Mutating a minibinder against cytochrome b pre-mRNA-processing protein 3

The target, cytochrome b pre-mRNA-processing protein 3 from Hyphomicrobiales: MIFSLFKRKKANAAVVGRQYQALTDAARDPGFYTAMNVPDTVLGRFEMVCIHMVLYFRRTRAAGEAVEQLSQDIVDAFFEDIDHSIRELGIGDTGVPKRMKTLARMFYGRGKSYGDALDASNRAGLAEALLRNIRPDSAAAGAQDAASMLPLADYMIRADTALGKVTDATLAAGLVVFPAASNAEA

The starting 66-residue minibinder: DDDFDDFSFSDYESEEDFAEVARQIAEALAAIFDSDDSGGLSREERGFFYLALKNGYEDYVEDRRR

In silico complex, binder last:
């Protein structure tokens, strides 16, 4: 019995891979970069993956322990892809726990800032958090105001609402899809 | 004042240590997300990424303080 429970806490690798691919595909929607003020840079692309991970994690956290484990496995896969690339660049294995901890803390910090705004229905506060993270020097210099991020904030609110309607069975199967950035096919 | 600040990079020996971890992550992200193989991040882009990581880390630390 207990050994079965430990086995069940590990998510199916195919399910993890499928859902992870869907998250990264959603983050590549051109609409974020053409219409929502996300810079088409490494930072902007990274943040869009983080945003979709945050939205996904918010939904799966409400769905019980087994689905929460699936979401953790997906976030871990994202972090492991980053660390694998660091090792391929020849930086070596020393520091892997520190780098993984840094990524996890960054991600959970995003979960707090975006999540608090989503929980409070604070559209303006969400836009402020987005500006700070995606265009951090522009926020400090006043070169852009937070209103420039309102289209992306509205997407996140729309996606969060859509995820709230996803069934536990769809979550467990790794079949969650996100709305399109443009609404054209959502 | 400084001794009362619970905020710290407790997993890092210094801010320079955090910056080195951030740099390593940024180079990996360039390899993953730069499909044009432009030769990595500029100094300015690395600075933006450092700030983005630091913001998330600081938000995490602030949440734990409450």
């Amino acid at each position: 019995m207990i050994f079965s429970l430990f086995k069940r806490k590990k998510a199916n690798a195919a399910v993890v891979g499928r859902q992870y691919q869907a998250l990264t595909d959603a983050a590549r929607d051109p609409g974020f970069y053409t219409a929502m003020n996300v810079p088409d840079t490494v930072l902007g692309r990274f943040e869009m993956v983080c945003i979709h991970m945050v939205l996904y994690f918010r939904r799966t956290r409400a769905a019980g322990e087994a689905v929460e484990q699936l979401s953790q496995d997906i976030v871990d896969a994202f972090f492991e892809d980053i660390d694998h690339s660091i090792r391929e660049l020849g930086i070596g294995d020393t520091g892997v726990p520190k780098r993984m901890k840094t990524l996890a803390r960054m991600f959970y910090g995003r979960g707090k800032s975006y999540g608090d705004a989503l929980d409070a229905s604070n559209r303006a506060g969400l836009a402020e958090a987005l500006l700070r993270n995606i265009r951090p020097d522009s926020a400090a210099a006043g070169a852009q105001d937070a209103a420039s991020m309102l289209p992306l904030a509205d997407y996140m609110i729309r996606a969060d609402t859509a995820l709230g309607k996803v069934t536990d069975a769809t979550l467990a199967a790794g079949l969650v899809v996100f709305p399109a950035a443009s609404n054209a096919e959502a | 004042d400084d001794d009362f600040d619970d905020f710290s990079f407790s997993d890092y020996e210094s801010e320079e240590d955090f910056a080195e971890v951030a740099r390593q992550i940024a180079e990996a992200l360039a390899a993953i997300f730069d499909s044009d193989d432009s030769g990595g991040l500029s100094r300015e882009e690395r600075g933006f990424f450092y700030l983005a990581l630091k913001n998330g880390y600081e938000d995490y630390v602030e949440d734990r303080r409450r």

All structures and binding effects here are computed, not measured. The target's site has a hydrophobic patch, including Val42, Leu43, Phe46, Ile82 and Met106, bordered by positive residues such as Lys98, Arg99, Arg105 and Arg110. The binder lays two helices across it. Each trial mutates the best design so far, the parent sequence, and is compared with it.

Trial 1 introduces D17Y/L29T/D34E, and predicted affinity is compromised. The variant has no reliable placement, leaving only the old contacts as clues. Binder Asp17 forms a salt bridge with target Lys98, and binder Leu29 rests on target Phe46 and Ile82, while position 34 is marginal. Losing the charge or the hydrophobic bulk could be responsible.

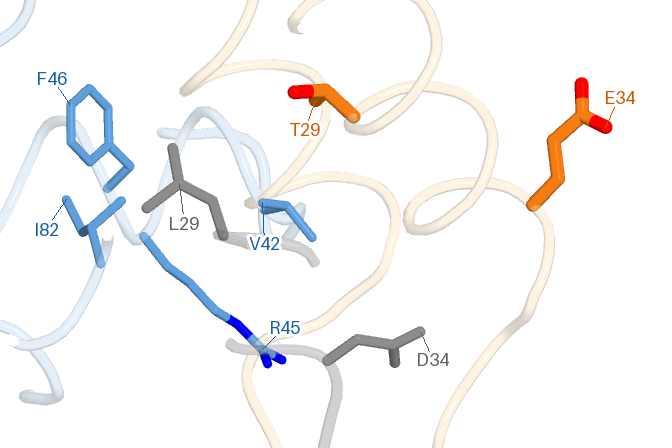
L29T and D34E overlaid on the parent pose near target Val42, Arg45, Phe46 and Ile82, with old side chains gray, new ones orange and target residues blue. The close-ups each come from a single predicted structure, whose polar contacts are dashed; the text goes by what most predictions agree on, which may be fewer bonds.

In trial 2, the predicted consequence of D11G/E45L is weakened binding. No dependable complex emerges. Glycine cannot keep the salt bridge from binder loop residue Asp11 to target Arg105, a plausible cost, whereas binder Glu45 only grazes target Thr41.

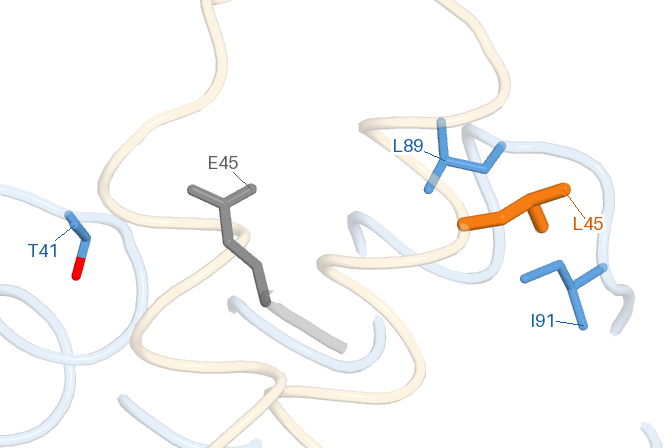
E45L overlaid on the parent pose, with target Thr41, Leu89 and Ile91.

Trial 3's I25M/D59E change decreases predicted affinity and leaves the binding geometry uncertain. In the parent sequence, Ile25 sits against target Thr102 and Leu103, and Asp59 pairs with target Arg132. Both replacements keep their chemical class but are longer, so fit may be the problem.

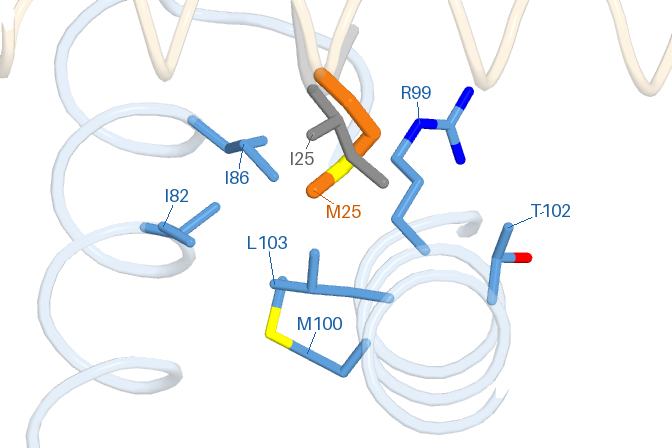
I25M among target Ile82, Ile86, Thr102 and Leu103.

Introduced in trial 4, Y12A/N55Q gives a lower predicted affinity, with no trustworthy pose. Alanine removes the ring that binder Tyr12 lays on target Lys98 and Thr102, along with its hydrogen bond to the latter. Glutamine may also overshoot binder Asn55's hydrogen bond to the backbone of target Arg132.

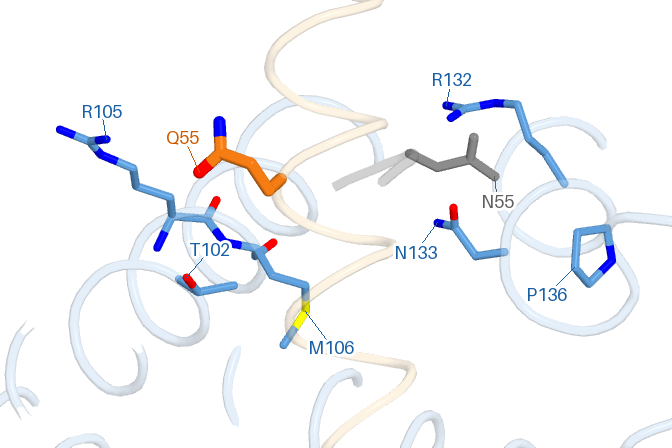
N55Q overlaid on the parent pose near target Arg132, Asn133 and Pro136.

Trial 5 makes F33L/A52G/Y60F, and the expected result is weaker binding. The variant's placement is unresolved. Binder Phe33 ordinarily nestles among target Val42, Arg45, Phe46 and Val49, which leucine may cover less well. The other mutations trim side chains touching target Leu43 and Arg105, so the blame cannot be assigned.

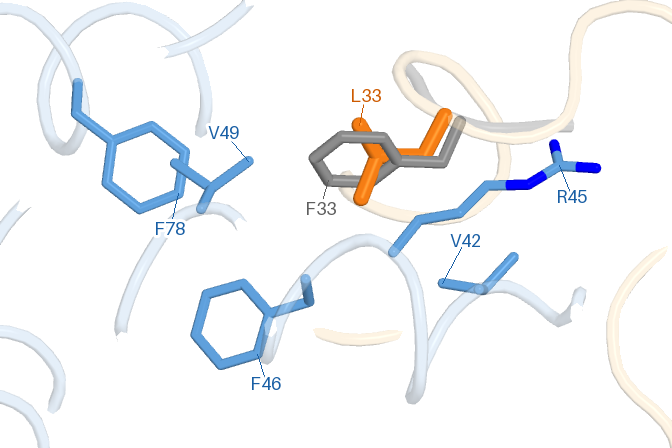
F33L beside target Val42, Arg45, Phe46, Val49 and Phe78.

In trial 6, the A31L/A52S/L53I change increases predicted affinity. On the binder's first helix, Leu31 reaches target Ser85 and Leu89, where alanine had no lasting contact. On the second, Ser52 keeps alanine's contacts and adds hydrogen bonds to target Arg110 and the target Asn133 backbone. Binder Ile53 loosens its hold on target Met106, but the gains apparently outweigh that. This becomes the parent sequence.

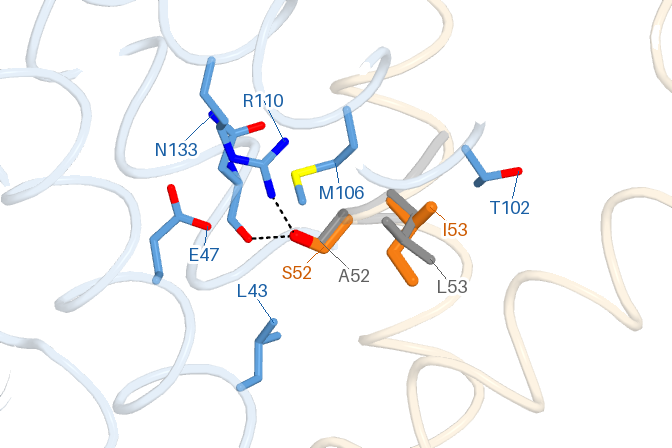
A52S and L53I with target Leu43, Met106, Arg110 and Asn133.

Trial 7 introduces F9L/F33L/D59N, giving a reduced predicted affinity. Binder position 9 stays off the interface, but Leu33 misses target Val49 and Phe78, which phenylalanine reached. Neutral binder Asn59 also gives up the salt bridge to target Arg132. Either loss could matter.

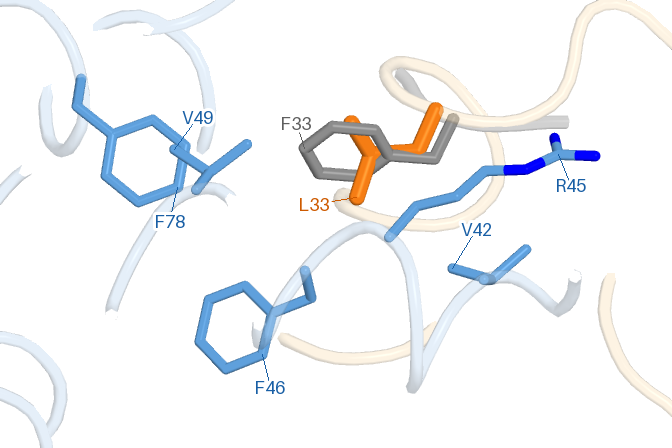
F33L with target Val42, Arg45, Phe46, Val49 and Phe78.

The computed consequence of trial 8, V21I/Q24E, is strengthened binding. Binder Ile21 brings more bulk to the same target residues, Lys98, Arg99 and Thr102. Binder Glu24 turns a hydrogen bond with target Arg99 into a salt bridge, which should suit this positive rim. Both first-helix mutations are carried forward.

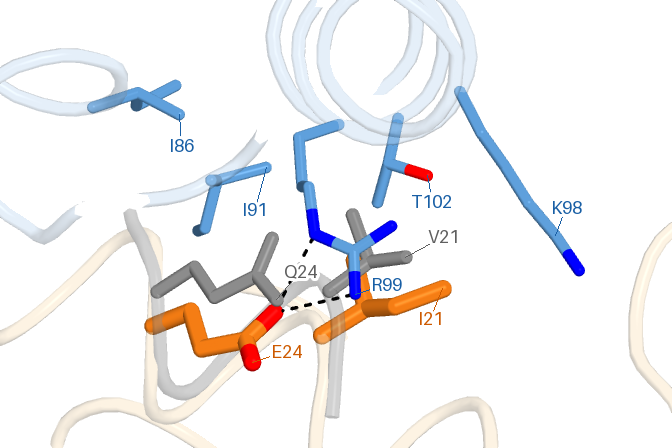
V21I and Q24E near target Ile91, Lys98, Arg99 and Thr102.

In trial 9, L29M/A30H decreases modelled affinity. Binder Met29 still meets target Phe46 and Ile82, but binder positions 30 and 34 lose their packing against target Val42. Histidine may be too bulky to sit as close as alanine does.

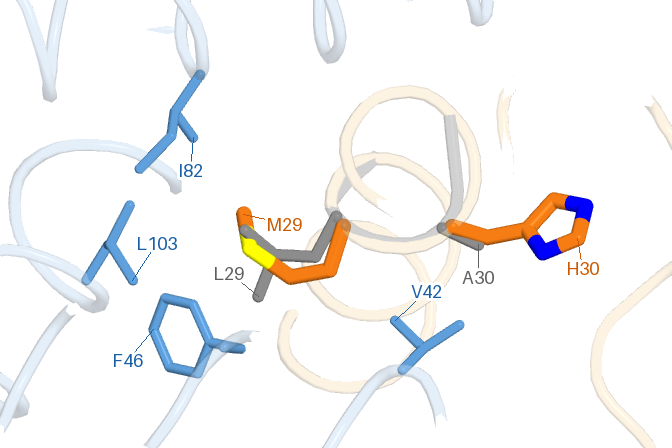
L29M and A30H beside target Val42, Phe46 and Ile82.

Introduced in trial 10, I32K/S52A leaves predicted affinity severely compromised. Binder Lys32 gains a salt bridge to target Asp81 but abandons target Ile82 and Ser85, while binder Ala52 lacks serine's side-chain hydrogen bonds. The binder shifts, and its Tyr57 loses a hydrogen bond to target Arg105. The new charge pair seems poor compensation.

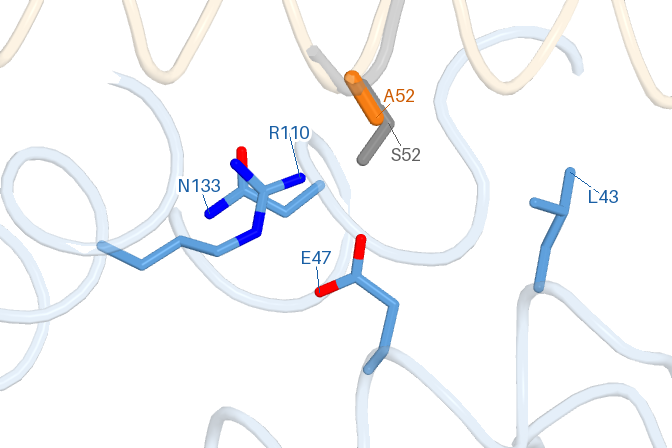
S52A with target Leu43, Glu47, Arg110 and Asn133.

Trial 11 makes E24S/F33E, and the predicted consequence is greatly weakened binding, without a credible pose. Serine cannot keep the salt bridge to target Arg99, and glutamate puts a charge where a ring met the hydrophobic patch. Burying that charge is probably expensive.

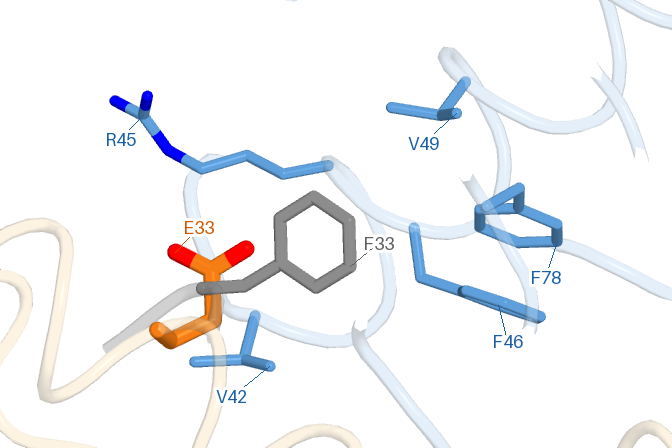
F33E among target Val42, Arg45, Phe46 and Val49.

Trial 12's E13A/F33I/S52T change sharply decreases predicted affinity, and the new contacts cannot be read reliably. Binder Glu13 only brushes target Lys98, so suspicion falls on the other positions. Isoleucine and threonine both branch near the backbone and may fit poorly where phenylalanine and serine sat.

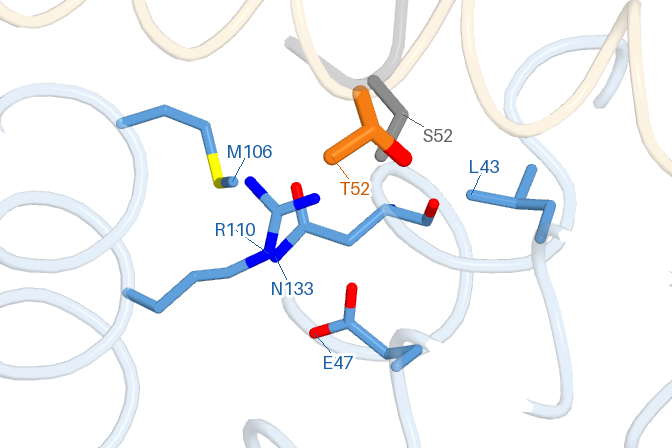
S52T overlaid on the parent pose near target Leu43, Arg110 and Asn133.

Trial 13 introduces D1A/D11E, and predicted affinity is roughly conserved. Binder position 1 makes no stable contact. Binder Glu11 keeps the salt bridge to target Arg105 and adds target Lys101, with no evident benefit, perhaps because water competes for these charges. The parent sequence stays.

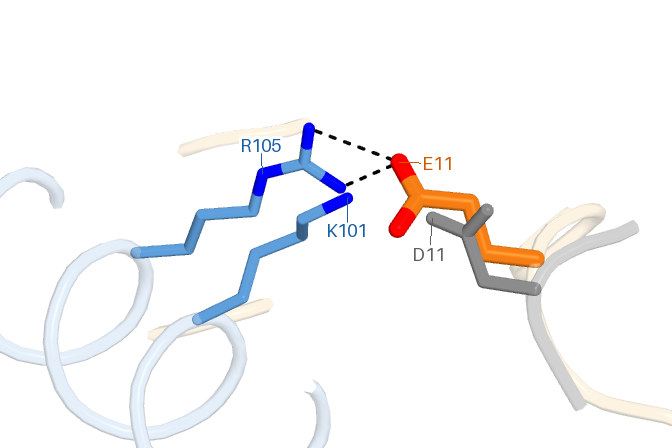
D11E beside target Lys101 and Arg105.

In trial 14, the expected consequence of D37W/S52R is much weaker binding, with no settled pose. Tryptophan removes a salt bridge from the binder's loop to target Arg45. Arginine at binder position 52 probably crowds serine's niche and repels target Arg110.

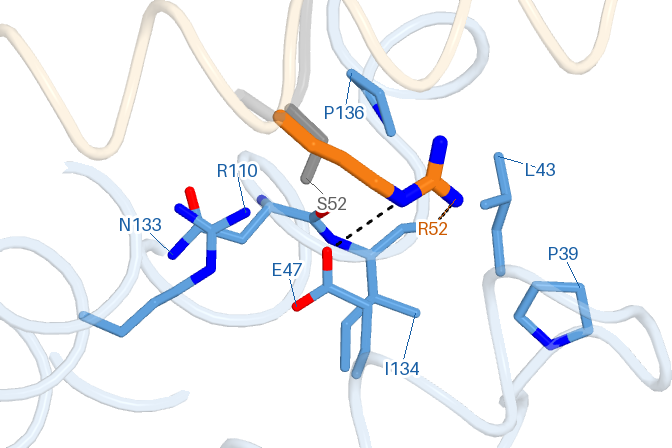
S52R with target Leu43, Glu47, Arg110 and Asn133.

Trial 15's D17E/F48D change increases predicted affinity. Binder Glu17 preserves the salt bridge to target Lys98. On the second helix, Asp48 touches target Pro136 and hydrogen-bonds to the backbone of target Asp137, which a phenyl ring cannot do. Binder Glu45 and Leu51 also gain packing on target Thr41 and Asp137, respectively. These gains seem to offset bringing two aspartates together, and both mutations join the parent sequence.

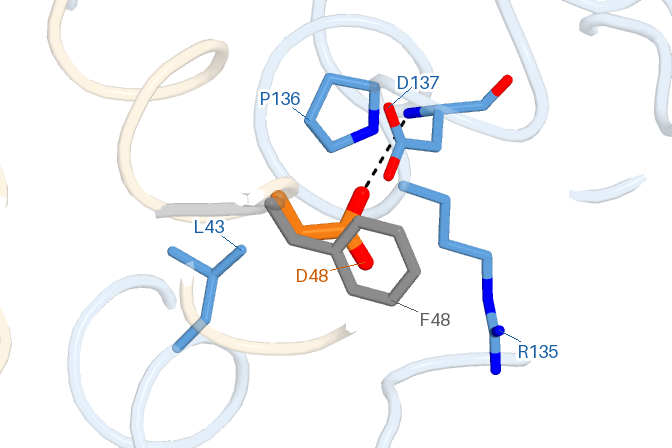
F48D near target Leu43, Arg135, Pro136 and Asp137.

Introduced in trial 16, E24P/I53M gives a far lower predicted affinity. Binder Met53 still touches target Met106, but Pro24 forfeits the salt bridge to target Arg99. Binder Glu27, Leu31 and Ile32 also lose contacts, suggesting that proline distorts the first helix.

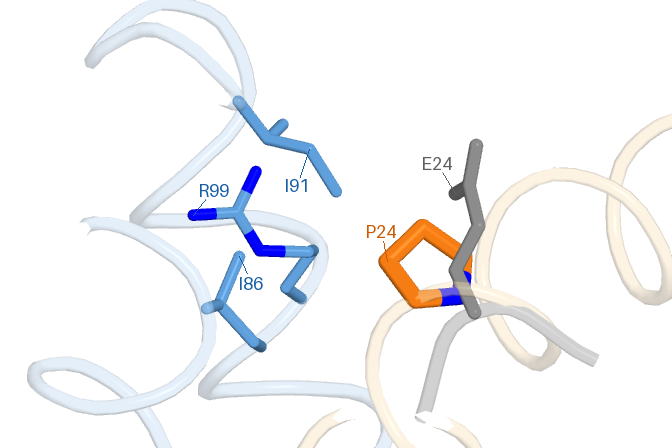
E24P beside target Ile86, Ile91 and Arg99.

The modelled consequence of trial 17, N55R/D63W, is weakened binding. Binder Arg55 lies against the like-charged target Arg132 without asparagine's hydrogen bond to its backbone, and binder Asp48 loses its hydrogen bond too. These look likelier causes than binder Trp63, which keeps the contact with target Lys112.

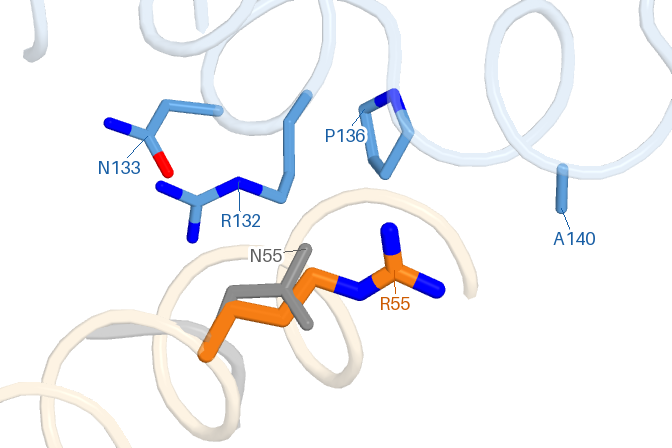
N55R with target Arg132, Asn133 and Pro136.

In trial 18, D11E/S35E does not appreciably alter predicted affinity. Binder Glu11 retains the existing salt bridges and adds packing on target Lys101, while loop position 35 loses only a glancing contact with target Arg45. Neither mutation is kept.

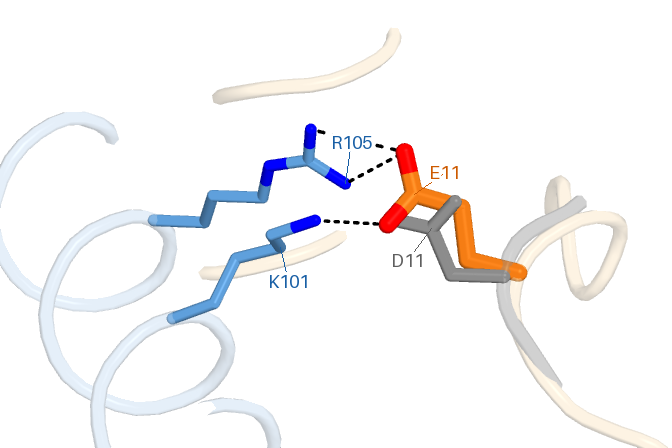
D11E near target Lys101 and Arg105.

The best design overall comes from trial 15 and carries D17E/V21I/Q24E/A31L/F48D/A52S/L53I. It is predicted to bind far better than the start, with a confidently modelled interface.

Its sequence: DDDFDDFSFSDYESEEEFAEIAREIAEALALIFDSDDSGGLSREERGDFYLSIKNGYEDYVEDRRR

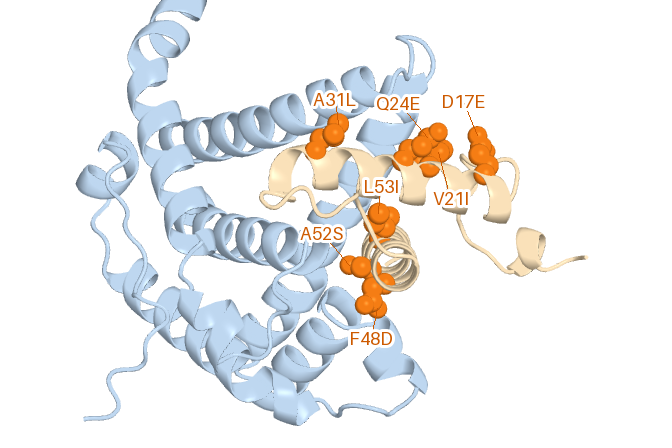
The final complex, with the target pale blue, the binder pale orange and side chains that differ from the start as orange spheres.

The predictions favor a hydrophobic face on the binder's first helix: Ile21, Ile25, Leu29, Leu31, Ile32 and the aromatic Phe33, with a small residue at 30. Around it, they favor acids at binder positions 11, 17 and 24 facing target Arg105, Lys98 and Arg99, and binder Tyr12 against target Thr102. Either aspartate or glutamate serves at 11. On the second helix, compact polar residues are preferred, with Asp48, Ser52 and Asn55 each hydrogen-bonding to the target's backbone.

Because the mutations come in groups, individual preferences remain inferences. Still, the predictions argue against charges at binder positions 32 and 33, aliphatic substitutes for Phe33, proline in the first helix, anything larger than serine at 52, and arginines pointed at the target's own.